User: The target is the cellobiose-specific IIB component of a PTS system from Entomoplasmatales.

Target sequence: MKKILLCCSAGFSTSVLVEKMYNWFDDNDIDVRLEAVPLAQVKSIVTEWDMVLIAPQMAYAINEIKALTDKPVAAIPAAIYQNGSGKEVAELAMSLYK

Starting nanobody sequence: QVQLQESGGGLVQPGGSLRLSCAASGRTFSHFGMGWFRQAPGKGREFVASINWDGSETDYTDSVKGRFTISRDNAKNTMYLQMNNLKPEDTATYYCARALSSYPDPDEEQYDHWGQGTQVTVSS

This is the structural model for those sequences.
Amino acid sequence: MKKILLCCSAGFSTSVLVEKMYNWFDDNDIDVRLEAVPLAQVKSIVTEWDMVLIAPQMAYAINEIKALTDKPVAAIPAAIYQNGSGKEVAELAMSLYK
Amino acid sequence: QVQLQESGGGLVQPGGSLRLSCAASGRTFSHFGMGWFRQAPGKGREFVASINWDGSETDYTDSVKGRFTISRDNAKNTMYLQMNNLKPEDTATYYCARALSSYPDPDEEQYDHWGQGTQVTVSS
Repeated sequence: MKKILLCCSAGFSTSVLVEKMYNWFDDNDIDVRLEAVPLAQVKSIVTEWDMVLIAPQMAYAINEIKALTDKPVAAIPAAIYQNGSGKEVAELAMSLYK
Repeated sequence: QVQLQESGGGLVQPGGSLRLSCAASGRTFSHFGMGWFRQAPGKGREFVASINWDGSETDYTDSVKGRFTISRDNAKNTMYLQMNNLKPEDTATYYCARALSSYPDPDEEQYDHWGQGTQVTVSS
């Protein structure tokens, strides 16, 4: 099971995106655990996770997060994030998987 | 698109028991935490119990600990609340809710889908 963190701003809801990503992963028989959390929580738990995706508004934190883990860390392109494309974000995550 | 429907409420004497059910529609039930909240007339909605996505972790408000048990069956897309030793102060409308996360929180703002509610009345 792949464990994926989504770093988002406090008070910003990503529940629709997470649900669409789960639908795509389930349709493709990919077993994942997704959690959308604010930056402070990412820093405290990141070592237990396999990947971090960063919402565009949190992209300034990418180097700080990369310093805390040797796992893939990527910012989500604003275009696919704004569209709420669960498929495109899920495909981004899979492109980072080795 | 997710819809939640409570059932199992009713009128019961003090000391009695009820089991509430929450049926969820959609394909993603097993990915999210769930919770039960209640609201008595003229009061705010309060946290009762929560359960994480696979049922391995539960939490309860202090007034129901030892009397209520939350559980879920992900194969049936259903969550339950077993309520034992019911007291008049348990009288309320009970709501099931789906958390934004796999790991739920007592704060009702962390839930994005709510059922219509089922009435529980504890009276002699």

All structures and binding outcomes here are computed predictions, not experimental measurements.

The first trial is R27K+T28R+W53Y, numbered sequentially along the nanobody. R27 contacts target N23 and D27, T28 hydrogen-bonds to target E19, and W53 rests on target R33. Does this variant retain less affinity than the starting design?

Reply: Yes, it is predicted to retain far less. It has no reliable placement on the target, so the responsible replacement is unclear. The starting design remains the parent sequence.

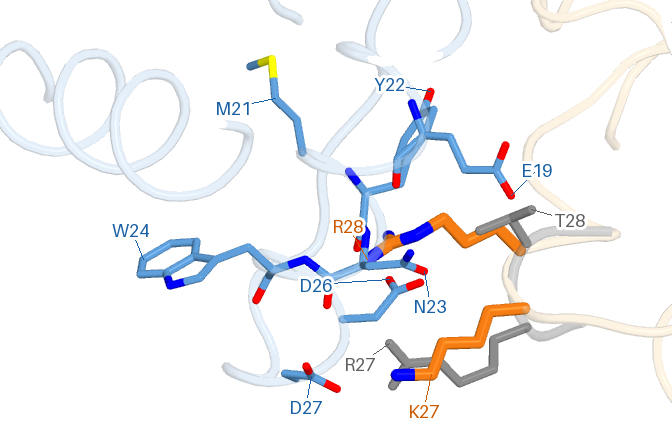
T28R and R27K overlaid on the parent's pose near target E19, N23 and D27, with old side chains gray, new ones orange and target residues blue. These views use one predicted model apiece and draw its polar contacts as dashes; the text counts only contacts that most of the models share.

User: Binder F32 lies against target V18, E19 and Y22, Y103 against E35, and H113 grazes E19. Does F32I+Y103F+H113N raise, lower or preserve binding?

Reply: It sharply lowers predicted binding and leaves the pose uncertain. Isoleucine may cover the target helix less well than a flat ring, though that replacement is not tested alone.

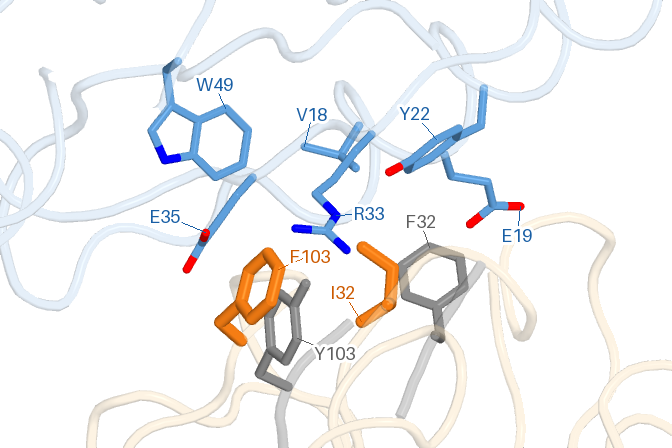
F32I and Y103F near target V18, Y22 and E35.

User: Binder S101 and D112 hydrogen-bond to target E35 and S15, respectively. With F32 also changed, is F32Y+S101Y+D112R a stronger binder?

Reply: No, it is predicted to be about equivalent, so the parent sequence stays. Y101 packs against target A10, S15, V18 and A36, while R112 reaches F12 and V16 and pairs with E19. However, Y32 keeps only target Y22, and binder T28 loses E19. The gains and losses may cancel.

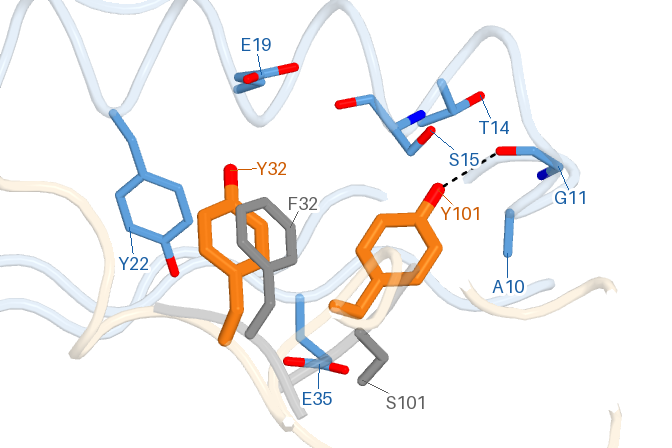
S101Y and F32Y near target A10, S15 and Y22.

User: Binder T28 and R98 both engage target E19, the latter through a salt bridge, while S30 has no lasting contact. Would T28K+S30N+R98I disrupt binding?

Reply: Yes, predicted binding is disrupted, and no dependable pose emerges. Isoleucine cannot pair with the E19 carboxylate, which is one plausible cause.

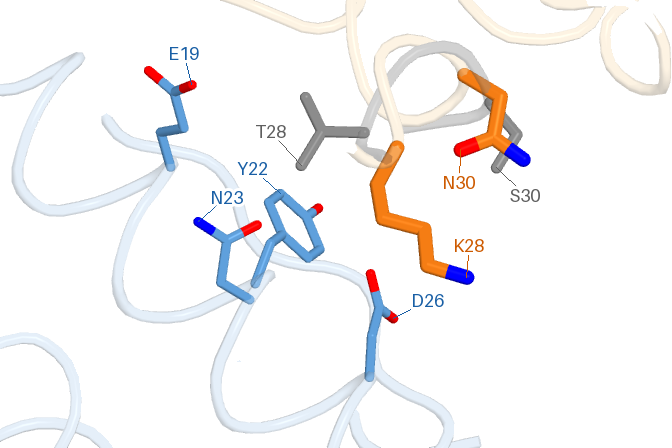
T28K and S30N near target E19, Y22, N23 and D26.

User: Binder H31 touches target Y22, D26 and R33, and F32 covers V18, E19 and Y22. With H31K+F32Y, does the binder hold on any differently?

Reply: Yes, it is predicted to hold on better, and this becomes the parent sequence. K31 lies against target Y22, forms a salt bridge with target D31 and hydrogen-bonds to the backbone of target V32. Binder Y32 touches only Y22, and R27 gains a salt bridge with target D26. Lysine's reach and charge seem to suit this acidic patch, although the two replacements share the credit.

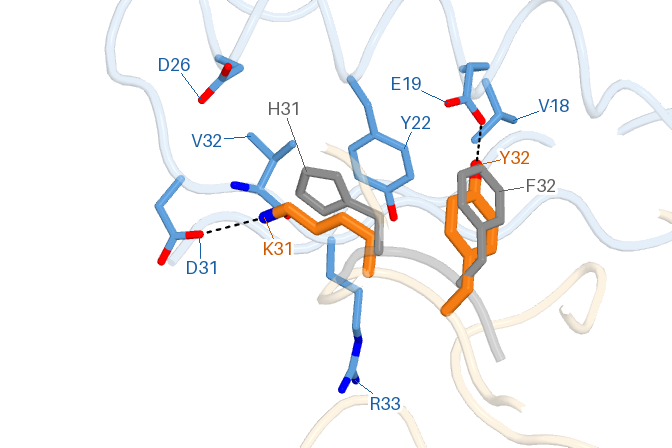
H31K and F32Y near target Y22, D31 and V32.

User: In this parent sequence, S101 hydrogen-bonds to target E35 and Y103 to target R33. Does S101T+Y103F retain less affinity?

Reply: Yes, less is predicted. Both new side chains merely brush E35. Two hydrogen bonds disappear with little packing in return, which probably explains the decline.

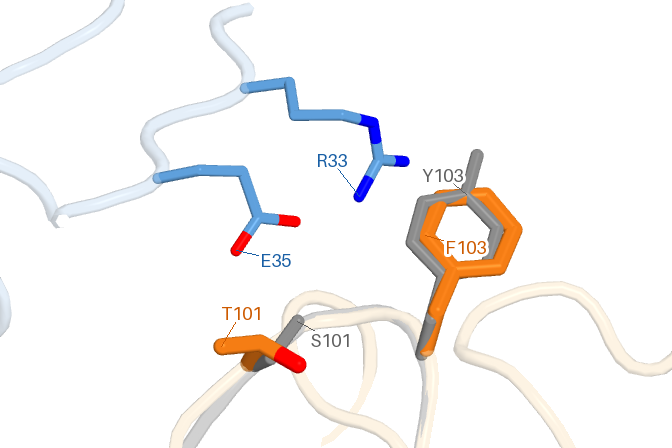
Y103F and S101T near target R33 and E35.

User: Binder R27 contacts target N23 and pairs with D26 and D27. S102 touches target R33 and bonds to E35 through side chain and backbone. Does R27T+S102G raise, lower or preserve binding?

Reply: It greatly lowers predicted binding. T27 makes no lasting contact, G102 keeps only the backbone bond, and binder T28 loses target E19. Removing both a positive charge and a hydroxyl likely leaves the target's carboxylates short of partners.

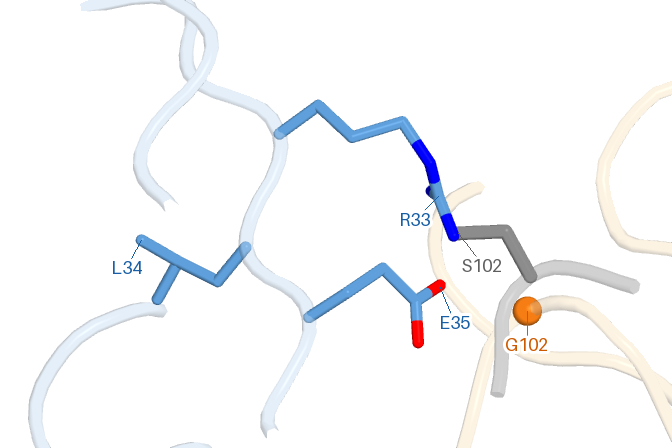
S102G near target R33, L34 and E35.

User: Binder K31 and Y32 flank target Y22, K31 also binds target D31 and V32, and Y103 bonds to R33. Is K31Y+Y32N+Y103T a stronger binder?

Reply: No, it is predicted to be much weaker, with no settled pose. Losing the lysine's charge and the ring at binder position 32 could both contribute.

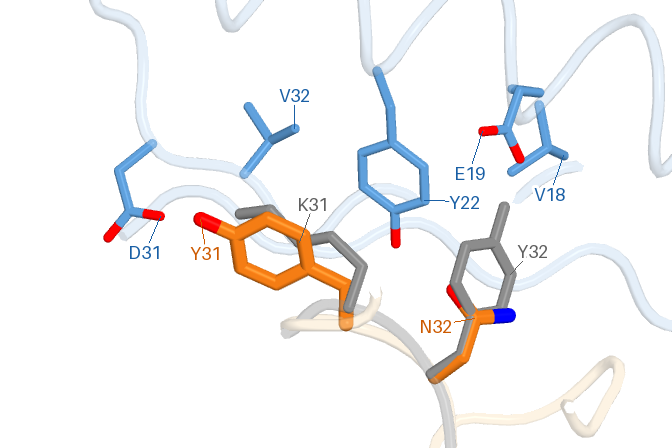
K31Y and Y32N overlaid on the parent's pose near target Y22, D31 and V32.

User: Binder S102 bonds to target E35, Y103 bonds to R33, and D112 skims S15. Would S102Q+Y103Q+D112Q disrupt binding?

Reply: Yes, severely in the prediction, and the binder's position is unresolved. Glutamine may be too long to reproduce serine's close approach to the target strand at E35.

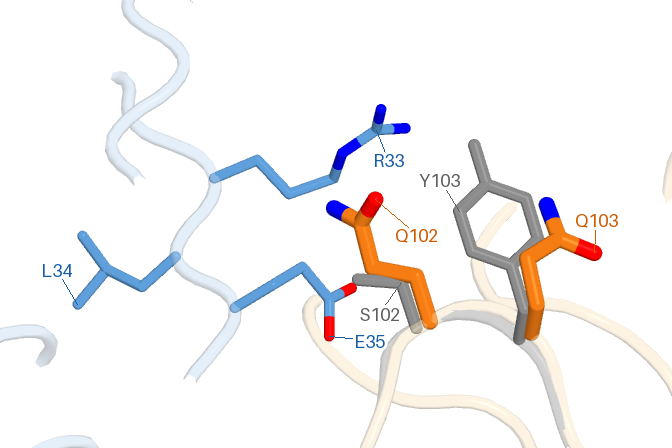
S102Q and Y103Q overlaid on the parent's pose near target R33 and E35.

User: Binder R98 pairs with target E19, while S102 and Y103 sit along R33 and E35. Does R98K+S102T+Y103V change the binder's hold?

Reply: Yes, its predicted hold is far weaker, and no trustworthy pose appears. Keeping a charge at 98 and a hydroxyl at 102 is not enough in this combination, so side-chain shape may matter too.

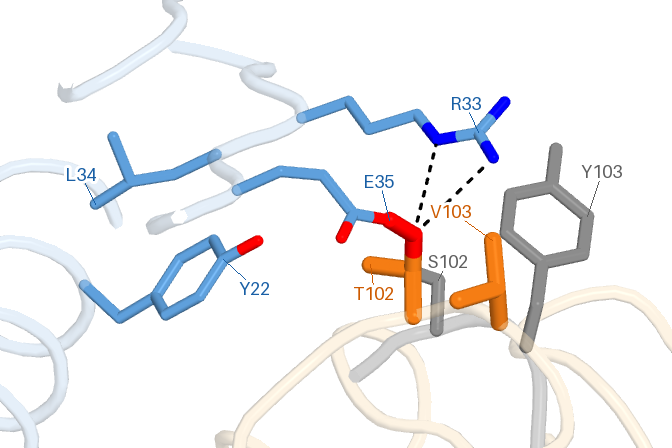
S102T and Y103V near target R33 and E35.

User: Binder T28 touches target E19 and Y22, S101 bonds to E35, and D112 just reaches S15. Does T28Q+S101F+D112N retain less affinity?

Reply: No, it is predicted to hold more, and it becomes the parent sequence. Q28 lies on target Y22 and hydrogen-bonds to N23 and D26. F101 spreads across target A10, T14, S15, V18 and A36, while binder N112 and L100 meet F12. A ring probably suits this patch of mostly small side chains, where tyrosine also packed. That earlier variant only broke even, however, and the polar bonds of Q28 may matter as much.

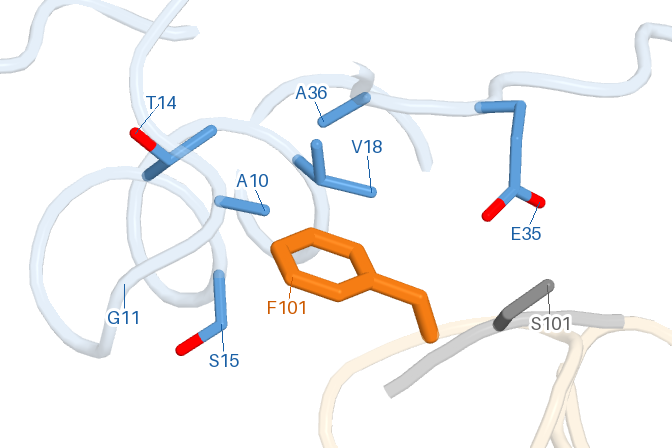
S101F near target A10, T14, S15, V18 and A36.

User: Binder Y103 now bonds to target R33 and rests on E35, while A99 and P104 have no regular target contact. Does A99G+Y103N+P104V raise, lower or preserve binding?

Reply: It raises predicted binding, giving a new parent sequence. None of the three new residues steadily touches the target, and binder F101 and N112 lose V18 and F12, respectively. The contacts do not explain the gain. Adding glycine and removing proline might let CDR3 settle more comfortably. Y103 is evidently dispensable here, so the earlier losses need not stem from replacing it.

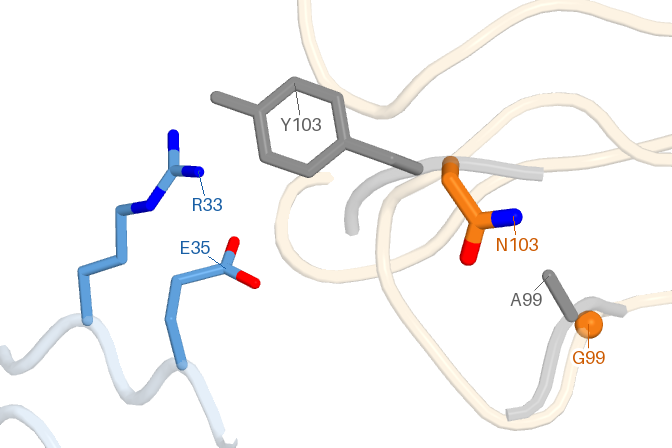
Y103N and A99G near target R33 and E35.

User: Target E19 now has a salt bridge from binder R98, a hydrogen bond from H113 and a light touch from N112. Is R98Y+N112G+H113S a stronger binder?

Reply: No, it is modelled as far weaker. None of the replacements maintains contact with the target. Stripping these partners from E19 is the likely cost, consistent with the other declines involving R98.

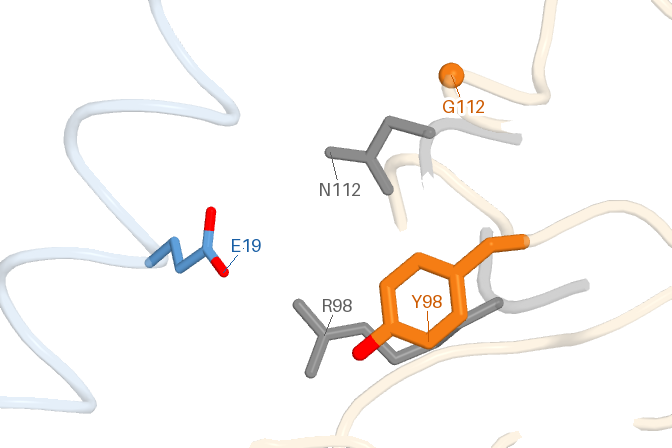
R98Y and N112G near target E19.

User: Binder R27 contacts target D26 and pairs with D29, Y32 leans on Y22, and F101 covers A10, T14, S15 and A36. Would R27I+Y32F+F101G disrupt binding?

Reply: Yes, predicted binding falls steeply. F32 still meets target Y22, but I27 and G101 disengage, and binder Q28 loses its bond to D26. The missing charge and ring are likelier causes than the missing hydroxyl.

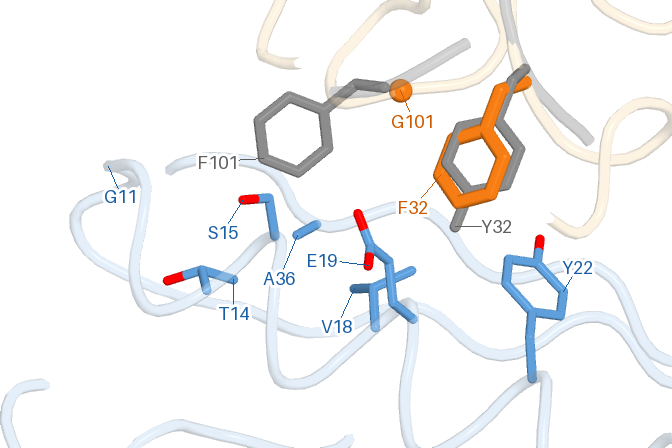
F101G and Y32F near target T14, S15, Y22 and A36.

User: Binder R27 engages target D26 and D29, and S102 hydrogen-bonds to E35. With R27S+S102L, does the binder hold on any differently?

Reply: Yes, it is expected to lose much of its hold, and its placement is unreliable. Serine is probably too short for arginine's role, and leucine has no side-chain donor for E35.

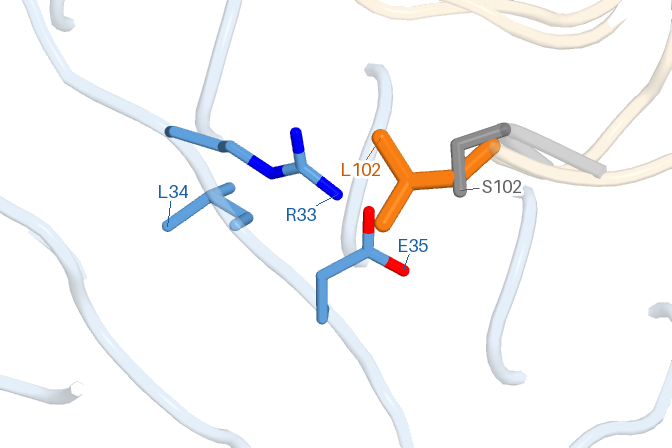
S102L overlaid on the parent's pose near target R33, L34 and E35.

User: Binder Q28 touches target Y22 and bonds to N23 and D26, while L100 packs against F12 and S15. Does Q28T+L100F retain less affinity?

Reply: Yes, far less is predicted, with no clear pose. Threonine may fall short of glutamine's partners, or phenylalanine may crowd target F12. Earlier parents accommodated T28, so it cannot simply take the blame.

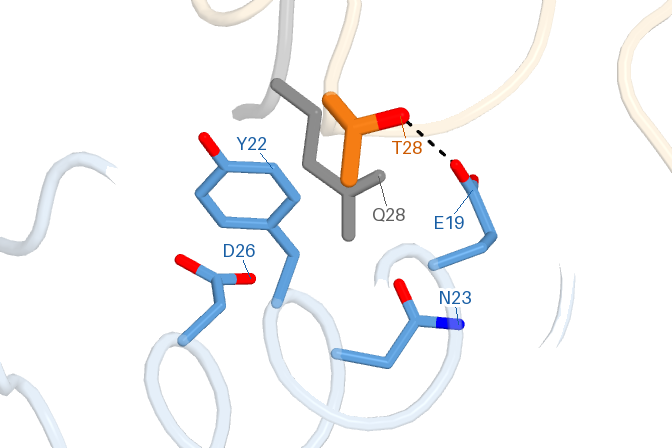
Q28T near target Y22, N23 and D26.

User: At those same two positions, does Q28R+L100V raise, lower or preserve binding?

Reply: It lowers predicted binding substantially, again without a dependable pose. Every variant with arginine or lysine at binder position 28 declines despite the nearby acids, suggesting that charge alone is insufficient. Shortening L100 could equally be responsible.

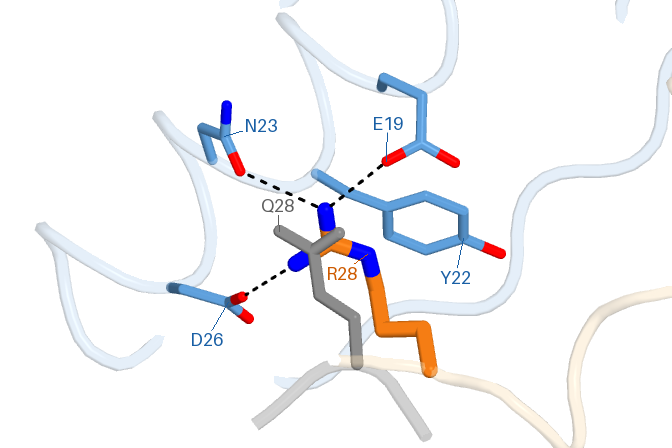
Q28R near target E19, Y22, N23 and D26.

User: Binder K31 contacts target Y22, D31 and V32, and F101 covers the patch around A10 and A36. Is K31H+F101S a stronger binder?

Reply: No, restoring these starting residues is predicted to make it much weaker. H31 keeps only target Y22, S101 hardly reaches E35, and binder Q28 loses its bond to D26. The lost salt bridge and ring packing probably both count.

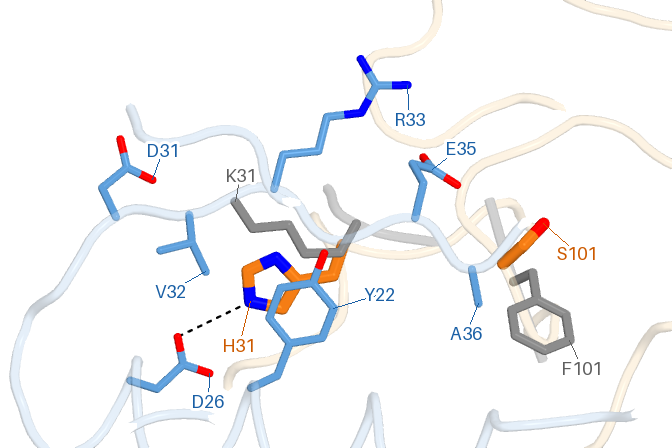
K31H and F101S near target Y22, D31, E35 and A36.

User: Which design is best overall, and what does this target want from a binder?

Reply: The best carries H31K+F32Y, T28Q+S101F+D112N and A99G+Y103N+P104V. It is predicted to bind far better than the start, with a confidently modelled interface.

Final sequence: QVQLQESGGGLVQPGGSLRLSCAASGRQFSKYGMGWFRQAPGKGREFVASINWDGSETDYTDSVKGRFTISRDNAKNTMYLQMNNLKPEDTATYYCARGLFSNVDPDEEQYNHWGQGTQVTVSS

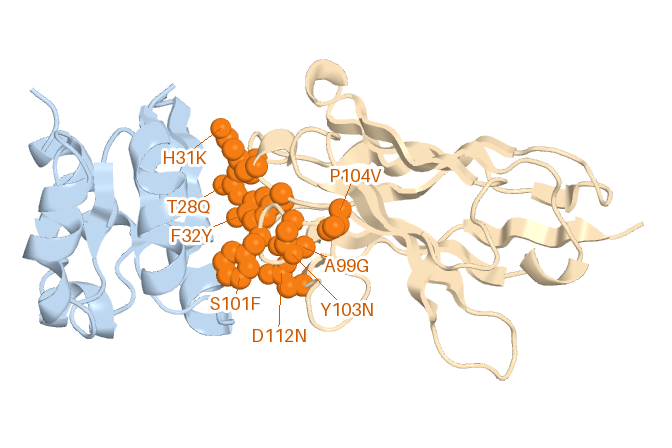
The final complex, with the target pale blue, the binder pale orange and side chains that differ from the start as orange spheres.

In CDR1, the predictions favor long, positive side chains at 27 and 31, reaching target D29 and D31. They also favor glutamine at 28 for target N23 and D26, and an aromatic ring at 32 against target Y22. In CDR2, W53 rests on target R33.

In CDR3, they favor R98 and H113 as partners for target E19, leucine at 100 against F12, phenylalanine at 101 over A10, T14, S15 and A36, and a small serine at 102 for E35. G99, N103 and V104 are favored together without lasting target contact.

The predictions argue against replacing R27, R98 or S102, shrinking F101, or putting a positive charge at 28. Because every trial combines replacements, each preference for a single position remains an inference.